# Reading a three-helix minibinder against the toxin ParE, round by round

## The starting design and how it sits

The target is ParE, a plasmid stabilization protein from Flavobacterium and the toxin half of a toxin–antitoxin pair. The binder is a 66-residue minibinder with three helices. Everything below, structures and outcomes alike, comes from a structure prediction model; none of it has been tested at the bench.

Target sequence: MVQRTRKIVWTDFAKESKYAIFLYWNQRNKSTTYSRKLNALFQESLNQIVNFPESSIESNDINVRLKIASHFELIYHISSTQITILDIWDTRQNPENFPFR

Starting binder: QKFDIGEYLYNRLAKRLKKSKNPKIKKIFKEFEKLMKKYSDSMSSRDIIELIIIFLQALEKEKKKR

Computed backbone of the complex, before any changes:
């Protein structure tokens, strides 16, 4: 049975942010163990967003909110049919300071 | 005022798009940047975020056309 709620869509920008986070930790730890845990954490956060889209920290735009997942923040936009992940970042580190350009 | 999510997102987008190796993306962003500089004083953070969302969606559609 397919559950019909708002679908989650990652922008290319947000995907790049996520991959930069994974790359940073994979390189630092020389292992994918932590990035797999992070992916699970992010997926759980997405499930919470789908179920309670307005429970997260309200920004200065009512349709754009922040979801806190450990030390990471996801920025997302809510529409009637879709939740669009706009960005994700590590609040303790800037992913764009990773060793690659 | 400590945190403006529209300004934050715009700055992250700008930093990354200026580094893009896709010349079409860089050119489009330069035009977007001119527009934001000209009209940002009259735009709310909501307006800015809506434009960013529209921009990102349009880029994704262009990638899917072929």
């Amino acid at each position: 049975m397919v559950q019909r709620t708002r679908k989650i869509v990652w922008t290319d920008f947000a995907k790049e942010s996520k991959y930069a986070i994974f790359l940073y930790w994979n390189q630092r730890n020389k292992s994918t163990t932590y990035s797999r845990k992070l992916n699970a954490l992010f997926q759980e956060s997405l499930n919470q967003i789908v179920n309670f889209p307005e429970s997260s920290i309200e920004s200065n735009d009512i349709n754009v909110r922040l979801k806190i997942a450990s030390h990471f923040e996801l920025i997302y936009h809510i529409s009637s049919t879709q939740i669009t992940i706009l960005d994700i970042w590590d609040t303790r580190q800037n992913p764009e300071n990773f060793p690659f350009r | 005022q400590k945190f403006d999510i529209g300004e934050y997102l715009y700055n992250r987008l700008a930093k990354r798009l200026k580094k893009s190796k896709n010349p079409k993306i860089k050119k489009i962003f330069k035009e977007f940047e001119k527009l934001m500089k000209k009209y940002s004083d009259s735009m709310s953070s909501r307006d800015i975020i809506e434009l960013i969302i529209i921009f990102l969606q349009a880029l994704e559609k262009e990638k899917k056309k072929r």

In the starting model, the binder's helices 1 and 3 do most of the work. On helix 1, Ile5, Tyr8 and Leu9 lie against the target's strands, touching Leu66, Ile75, Leu86, Asp87 and Trp89. Further along, Arg12 pairs with Asp87 and Arg16 with Glu16, and Leu13 rests on Phe13. On helix 3, Ile49 and Ile53 cover Val64, His77 and Leu86, while Glu60 and Lys63 both meet Asp12. Phe3, in the loop before helix 1, touches Trp89. Each round below is compared with the parent, meaning the best design so far.

## Helix 1 and helix 3 against the strands and the Asp12–Ser17 helix

Round 1 combined Arg12Ile + Leu13Pro + Lys63His. It was predicted to bind far more weakly, so the parent stayed. Arg12 had paired with Asp87 and hydrogen-bonded to Ser17, Leu13 had covered Phe13, and Lys63 had paired with Asp12. The model gave no reliable placement for the variant, so its new contacts can't be read. A likely factor is proline, which tends to break a helix, though the three changes can't be separated.

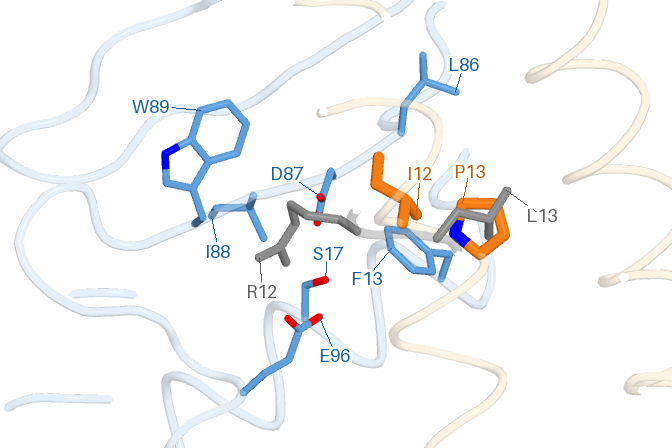
Arg12Ile and Leu13Pro laid onto the earlier design's pose, old side chains gray, new ones orange, and target residues including Phe13, Ser17 and Asp87 blue. These views use one predicted model apiece and draw its polar contacts as dashes; the description keeps to bonds found in a majority of the models.

Round 2 was Ile5Ser + Leu9Met + Leu56Glu, and it was inferior by the score; the parent was kept. Ile5 had sat on Leu66 and Ile75, Leu9 on Leu86 and Asp87, and Leu56, on helix 3, only lightly against Thr11 and Phe13. The new pose was again unreliable. Putting polar serine and charged glutamate where greasy side chains had been probably cost something.

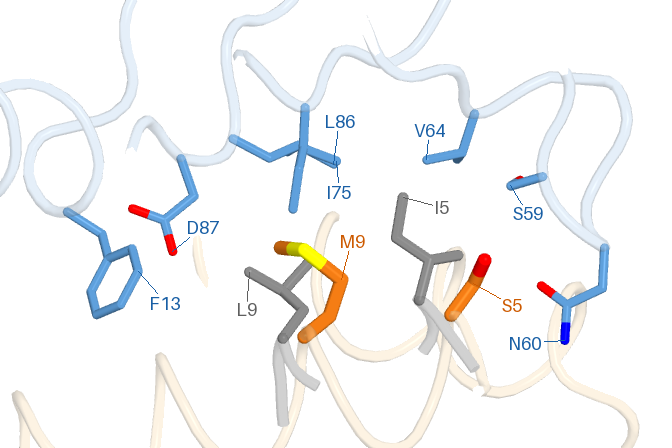
Ile5Ser and Leu9Met laid onto the earlier design's pose, with target residues including Val64, Ile75, Leu86 and Asp87.

Round 3 brought Tyr8His + Arg16Asp + Arg46Leu. Predicted affinity was lower, and nothing was carried forward. Tyr8 had covered Ile75 and Trp89, Arg46 had touched Asp61, and Arg16 had paired with Glu16 while hydrogen-bonding to Ser17 and the backbone of Phe13. The model was unsure where this variant sits, but an aspartate at 16 would put a negative charge where Arg16 had met a glutamate, a plausible part of the loss.

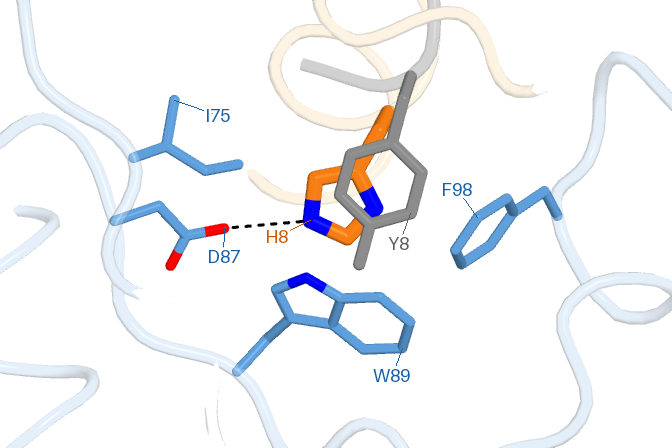
Tyr8His, with the target's Ile75, Asp87, Trp89 and Phe98.

Round 4 joined Arg12Asn + Arg16Tyr + Arg46Leu. The modelled interface deteriorated badly, and the parent held. Both helix 1 arginines lost their positive charge here, and with it the means to pair with Asp87 and Glu16. That fits the drop, although no trustworthy pose shows what replaced those contacts.

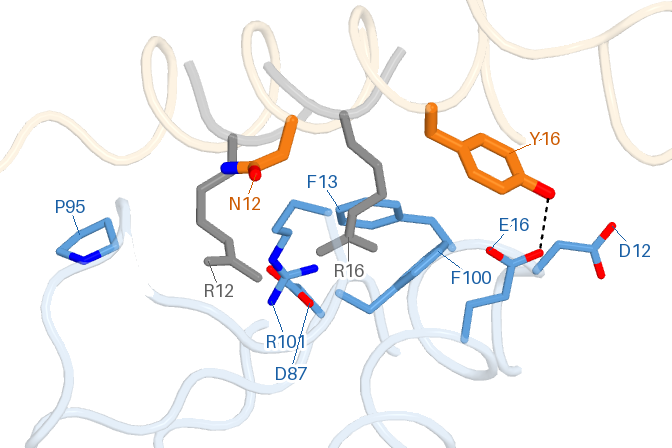
Arg16Tyr and Arg12Asn, with target residues including Asp12, Phe13, Glu16 and Asp87.

Round 5 was Ile5Asn + Leu9Lys + Ile49Glu. It was expected to hurt, and by a wide margin; the parent was unchanged. All three positions had placed greasy side chains on the strands, with Ile49 resting on Val64. Polar or charged groups suit such a surface poorly, which may explain the result, but the variant's own contacts were too uncertain to read.

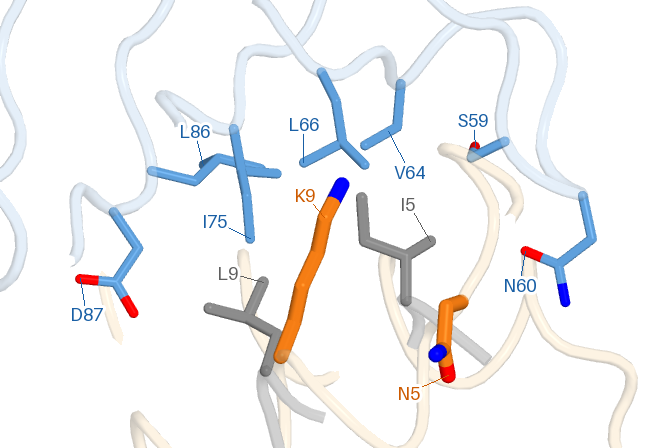
Ile5Asn and Leu9Lys laid onto the earlier design's pose, with target residues including Val64, Leu66, Ile75 and Leu86.

Round 6 made Phe3Ile + Glu50Leu + Glu60Val. Predicted binding fell heavily, and the parent remained. Phe3 had touched Trp89, and Glu50 had only grazed His77. Glu60, near the end of helix 3, had hydrogen-bonded to the backbone of Asp12 despite the like charge nearby. Valine's side chain cannot make that bond, one possible reason for the loss; the new placement was not dependable.

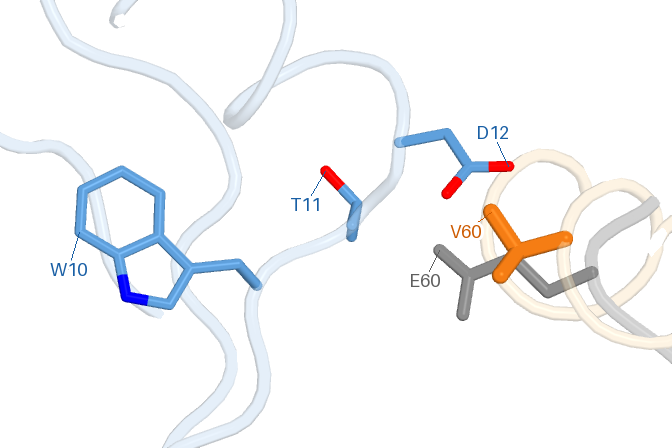
Glu60Val laid onto the earlier design's pose, with the target's Trp10, Thr11 and Asp12.

## The binder's N-terminal end, near Trp89 and Val64

Round 7 was Phe3Leu + Ile5Val + Arg46Glu. The score barely moved, and the parent was retained. Leu3 left Trp89 for Ser59, Leu66 and Phe100, and its backbone bonded with that of Asn60. Val5 swapped Leu66 and Ile75 for Ser59 and Val64, while Glu46 still touched Asp61. New contacts seem to have roughly offset the lost ones.

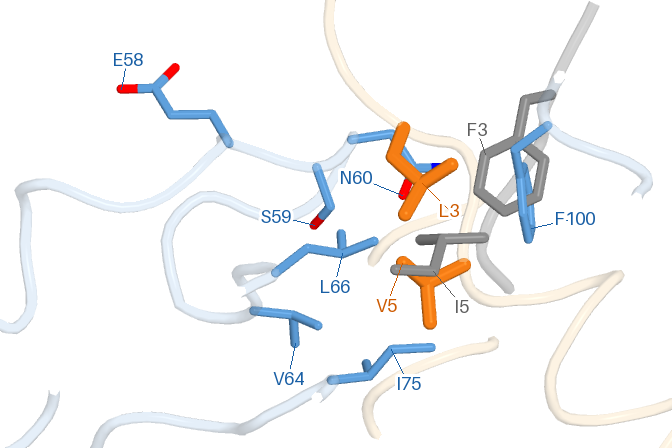
Phe3Leu and Ile5Val, with the old binder laid onto the new pose and target residues including Ser59, Asn60, Val64 and Phe100.

Round 8 combined Phe3Gly + Lys15Tyr + Gln57Ser. Again the prediction was about level, so the parent stayed in place. Gly3 lost the contact with Trp89, but Arg12 now reached that tryptophan and Arg16 paired with Asp87. Positions 15 and 57 had no steady contact before or after. Arg12 may have made up for the missing phenylalanine.

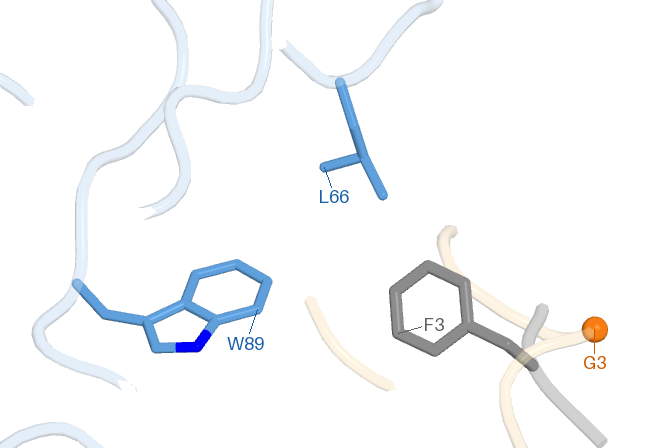
Phe3Gly, with the target's Leu66 and Trp89.

Round 9 was Tyr8Arg + Leu13Val + Arg46Glu. It was predicted to bind far more tightly and became the new parent, with all three substitutions carried forward. Arg8 gave up Ile75 but kept Trp89 and hydrogen-bonded to the backbone of Phe98. Val13 stayed on Phe13, and Glu46 merely brushed Ile62. Arg12 gained Trp89, whereas Phe3 let go of it and Ile5 lost Leu66 and Ile75. Arginine's ability to lie on an aromatic ring and also hydrogen-bond may have helped, but the gain belongs to the set.

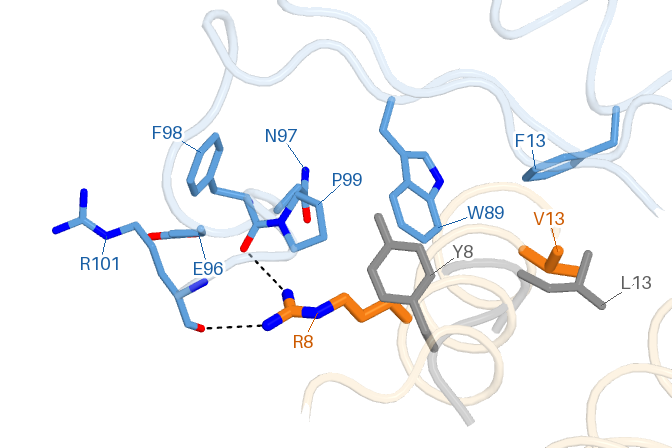
Tyr8Arg and Leu13Val, with target residues including Phe13, Trp89, Phe98 and Arg101.

## The charged groups around Asp12, Glu16 and Asp87

Round 10 was Leu17Tyr + Ser45Asn + Lys63Arg. It came out even with the parent, which was kept. Tyr17 picked up a contact with Phe13, and position 45 had no steady contact either way. Lys63 had been pairing with Glu16 in this parent; Arg63 paired with both Asp12 and Glu16. Keeping the positive charge probably preserved what matters at 63.

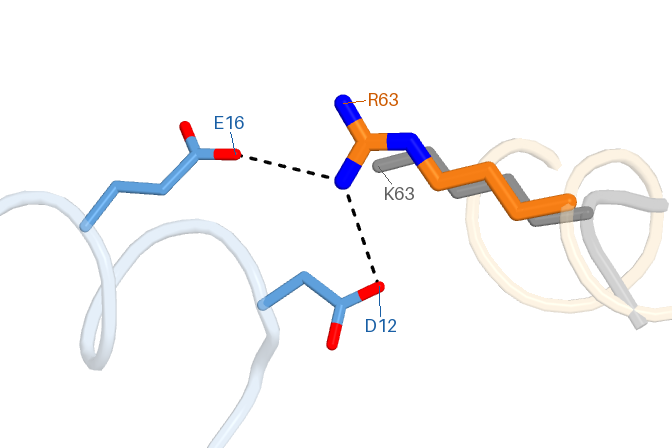
Lys63Arg, with the target's Asp12 and Glu16.

Round 11 put together Arg16Gln + Ile49Leu + Glu60Ile. The modelled interface worsened greatly, and the parent stood. Gln16 kept Phe13 and a hydrogen bond to Glu16, but lost the salt bridge and the bonds to Ser17 and the Phe13 backbone. Leu49 held Val64 and added Ile62. Ile60 lost its bond to the Asp12 backbone and moved to Val9 and Thr11, and the whole pose shifted. Uncharged glutamine cannot replace arginine's salt bridge, which may account for some of the damage.

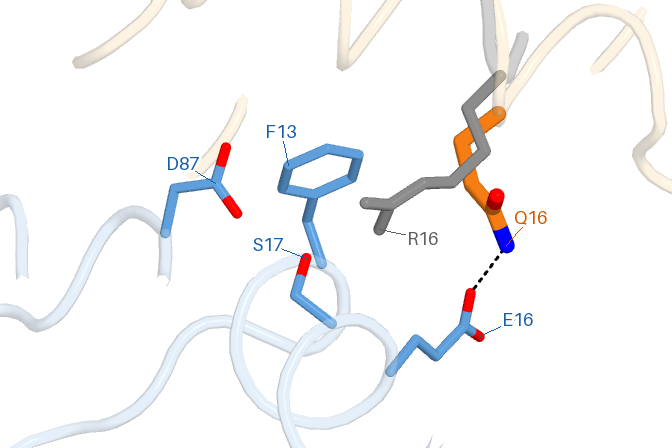
Arg16Gln, with the target's Phe13, Glu16, Ser17 and Asp87.

Round 12 was Arg12Asp + Glu50Leu + Leu56Phe. Predicted affinity was much lower, leaving the parent as it was. Asp12 of the binder sat near the target's Asp87, like charge facing like, and lost Ser17 and Trp89. Leu50 dropped a contact with Ile62, while Phe56 gained Thr11 and Leu86 beside Phe13. The charge clash is the likeliest culprit, since Phe56 touched more than Leu56 had.

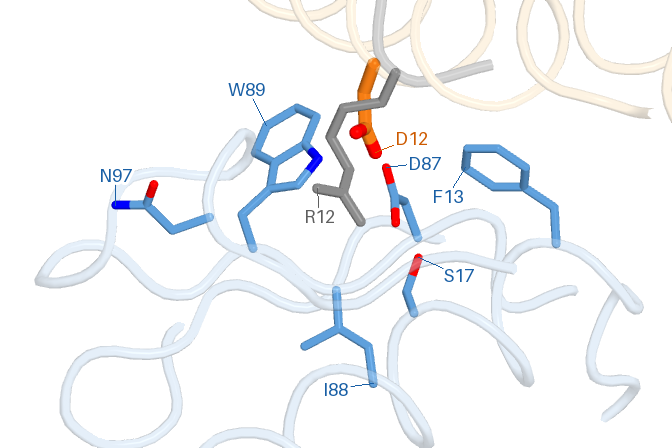
Arg12Asp, with target residues including Phe13, Ser17, Asp87 and Trp89.

Round 13 was Leu9Gln + Arg12Met + Glu50Asp. It ranked far below the parent, which did not change. Leu9 had covered Leu86 and Asp87, and Arg12 had combined its Asp87 pairing with contact to Trp89. Methionine could still touch the ring but has no charge to offer Asp87, a plausible cost. The pose itself was too uncertain to say more.

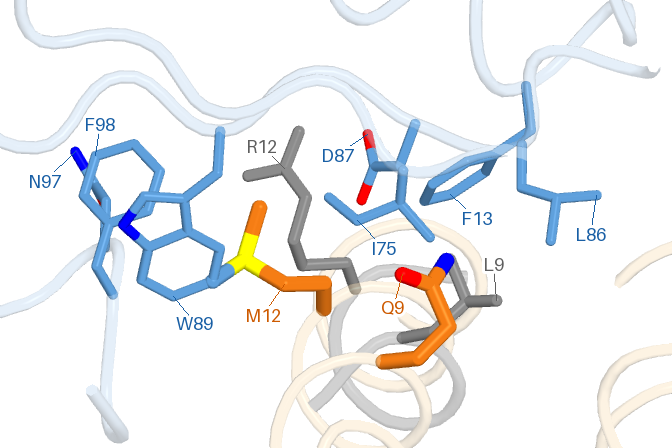
Arg12Met and Leu9Gln, with target residues including Leu86, Asp87, Trp89 and Phe98.

Round 14 was Ile5Val + Arg16Thr + Leu56Gln. It was expected to hurt severely, so the parent carried on. Ile5 was by now only lightly in contact, and Leu56 sat on Phe13. Threonine is short and uncharged, so it could not form arginine's salt bridge with Glu16; that probably mattered, though no dependable pose confirms it.

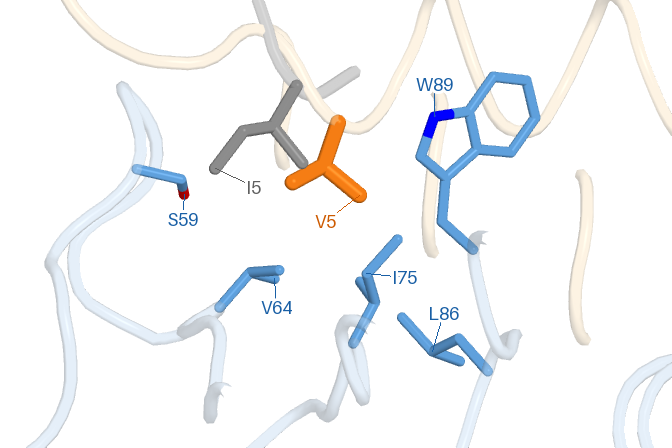
Ile5Val, with the target's Ser59, Val64, Ile75, Leu86 and Trp89.

Round 15 joined Leu9Lys + Arg12Tyr + Ile53Trp. The result was far inferior by the score, and the parent survived. Leu9 and Ile53 both touch Leu86, with Ile53 also on His77. Lysine puts a charge on that greasy patch, and tyrosine cannot pair with Asp87, so either could have contributed. The model did not settle on a placement.

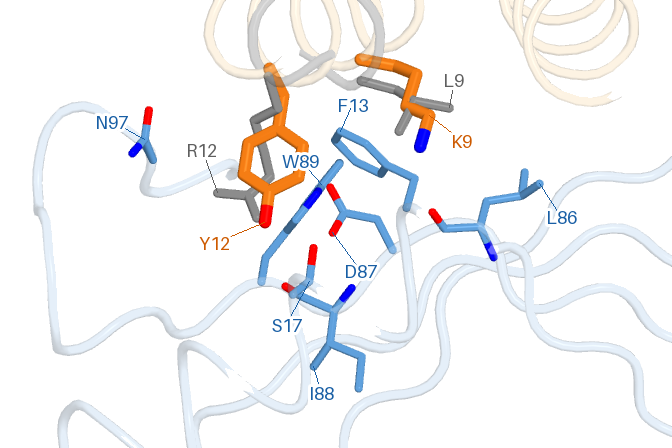
Arg12Tyr and Leu9Lys laid onto the earlier design's pose, with target residues including Leu86, Asp87 and Trp89.

Round 16 was Phe3Met + Arg16Lys + Glu50Tyr. Computed binding was much weaker, and the parent was kept. Lys16 still paired with Glu16 and touched Phe13, but the hydrogen bonds to Ser17 and the Phe13 backbone were gone. Tyr50 moved from Ile62 to His77, and position 3 had no steady contact. Charge alone, it seems, may not be enough at 16.

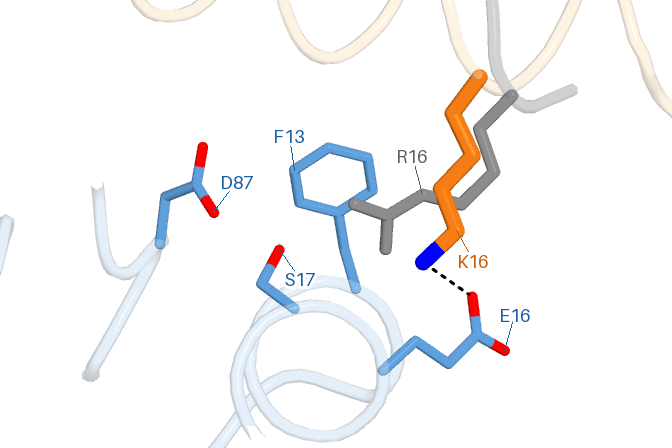
Arg16Lys, with the target's Phe13, Glu16, Ser17 and Asp87.

## The target's C-terminal tail, Glu96 to Arg101

Round 17 was Asn11Val + Lys24Val + Ile49Val. The modelled interface improved by a large margin, making this the new parent with all three substitutions kept. Asn11 had touched nothing steadily; Val11 lay against Glu96 and Phe98. Val24 made no contact, and Val49 stayed on Val64. The pose shifted, bringing Ile5 onto Trp89 and Glu7 onto Phe98 and Arg101. Greasy valine beside Phe98 is a sensible partial reason, but the three changes were never separated.

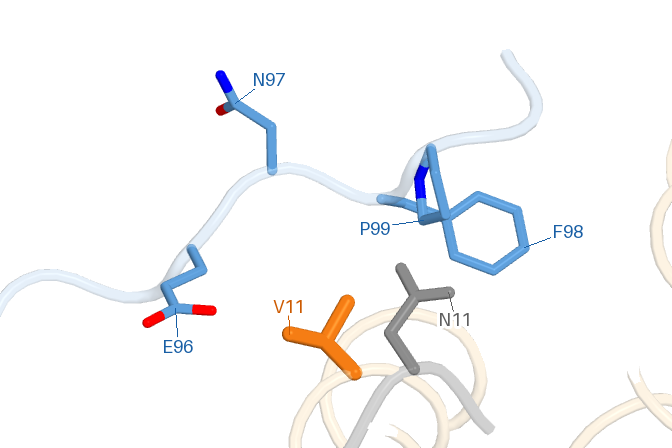
Asn11Val, with the target's Glu96, Asn97, Phe98 and Pro99.

Round 18 combined Glu7Gln + Tyr10Phe + Ser45Asn. It was predicted to bind far more weakly, and the parent stayed. Glu7 had paired with Arg101, and Tyr10 had covered Phe98, Pro99 and Phe100; both replacements lost all steady contact. Val11 and Met36, on helix 2, also came away from Phe98. Neutral glutamine cannot form the salt bridge, which may have loosened the tail. Why phenylalanine lost its neighbours isn't clear from the contacts.

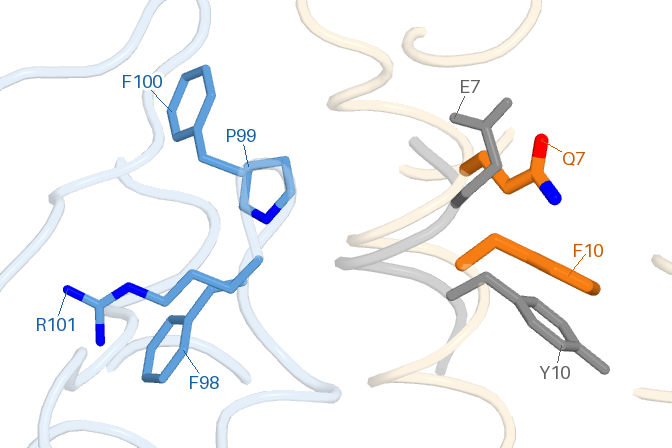
Glu7Gln and Tyr10Phe, with the target's Phe98, Pro99, Phe100 and Arg101.

Round 19 was Leu9Tyr + Glu33Gln + Glu46Ile. Predicted affinity dropped sharply, so none of it was adopted. Tyr9 kept Leu86 and Asp87 and added Phe13, and Ile46 found Asn63. But the pose shifted: Ile5 lost Trp89, and Glu7 lost Phe98 and Arg101. The bulkier tyrosine may have pushed helix 1 out of place.

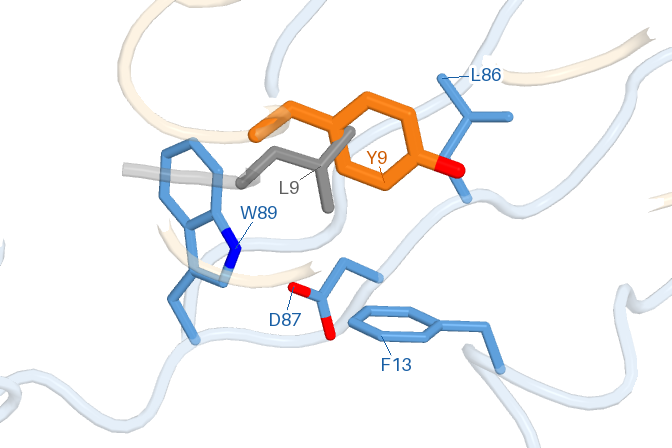
Leu9Tyr, with the target's Phe13, Leu86, Asp87 and Trp89.

The best design is therefore the parent from round 17, carrying Tyr8Arg + Asn11Val + Leu13Val + Lys24Val + Arg46Glu + Ile49Val. It is predicted to bind far more tightly than the start, with a confident modelled interface.

Final binder: QKFDIGERLYVRVAKRLKKSKNPVIKKIFKEFEKLMKKYSDSMSSEDIVELIIIFLQALEKEKKKR

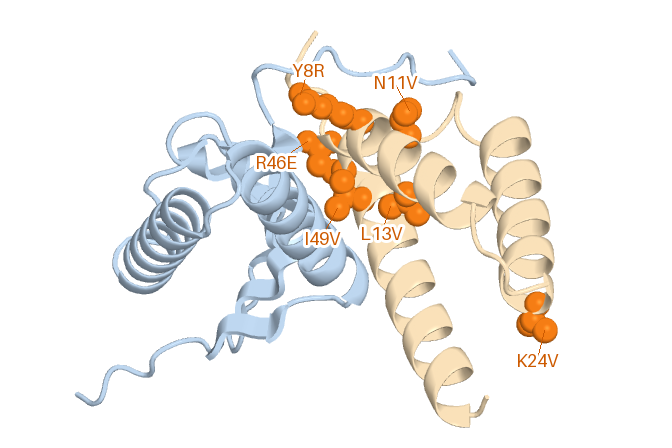
The whole final complex, target pale blue and binder pale orange, with the side chains that differ from the start as orange spheres.

## What this target wants from a binder

The predictions favor a helix 1 that alternates greasy and charged contacts. Leucine at 9 suits Leu86 and Asp87; methionine, lysine, glutamine and tyrosine all appeared in losing sets. Arginine at 12 and 16 looks most valuable, answering Asp87 and Glu16. Every replacement at either position came with a loss, even lysine at 16, although always alongside other changes.

Around Phe98, the best model uses Arg8, Tyr10 and Val11, with Glu7 pairing with Arg101. On helix 3, small or medium greasy residues at 49, 53 and 56 suit Val64, Leu86 and Phe13, and Glu60 holds the Asp12 backbone. A positive charge at 63 is favored, with arginine about as good as lysine.

Position 3 appears forgiving, since leucine and glycine there both came in sets that broke even. What the predictions advise against is negative charge facing Asp87 or Glu16, and polar or charged groups on the strand surface. Because the substitutions always came in threes, these are leanings to test one at a time.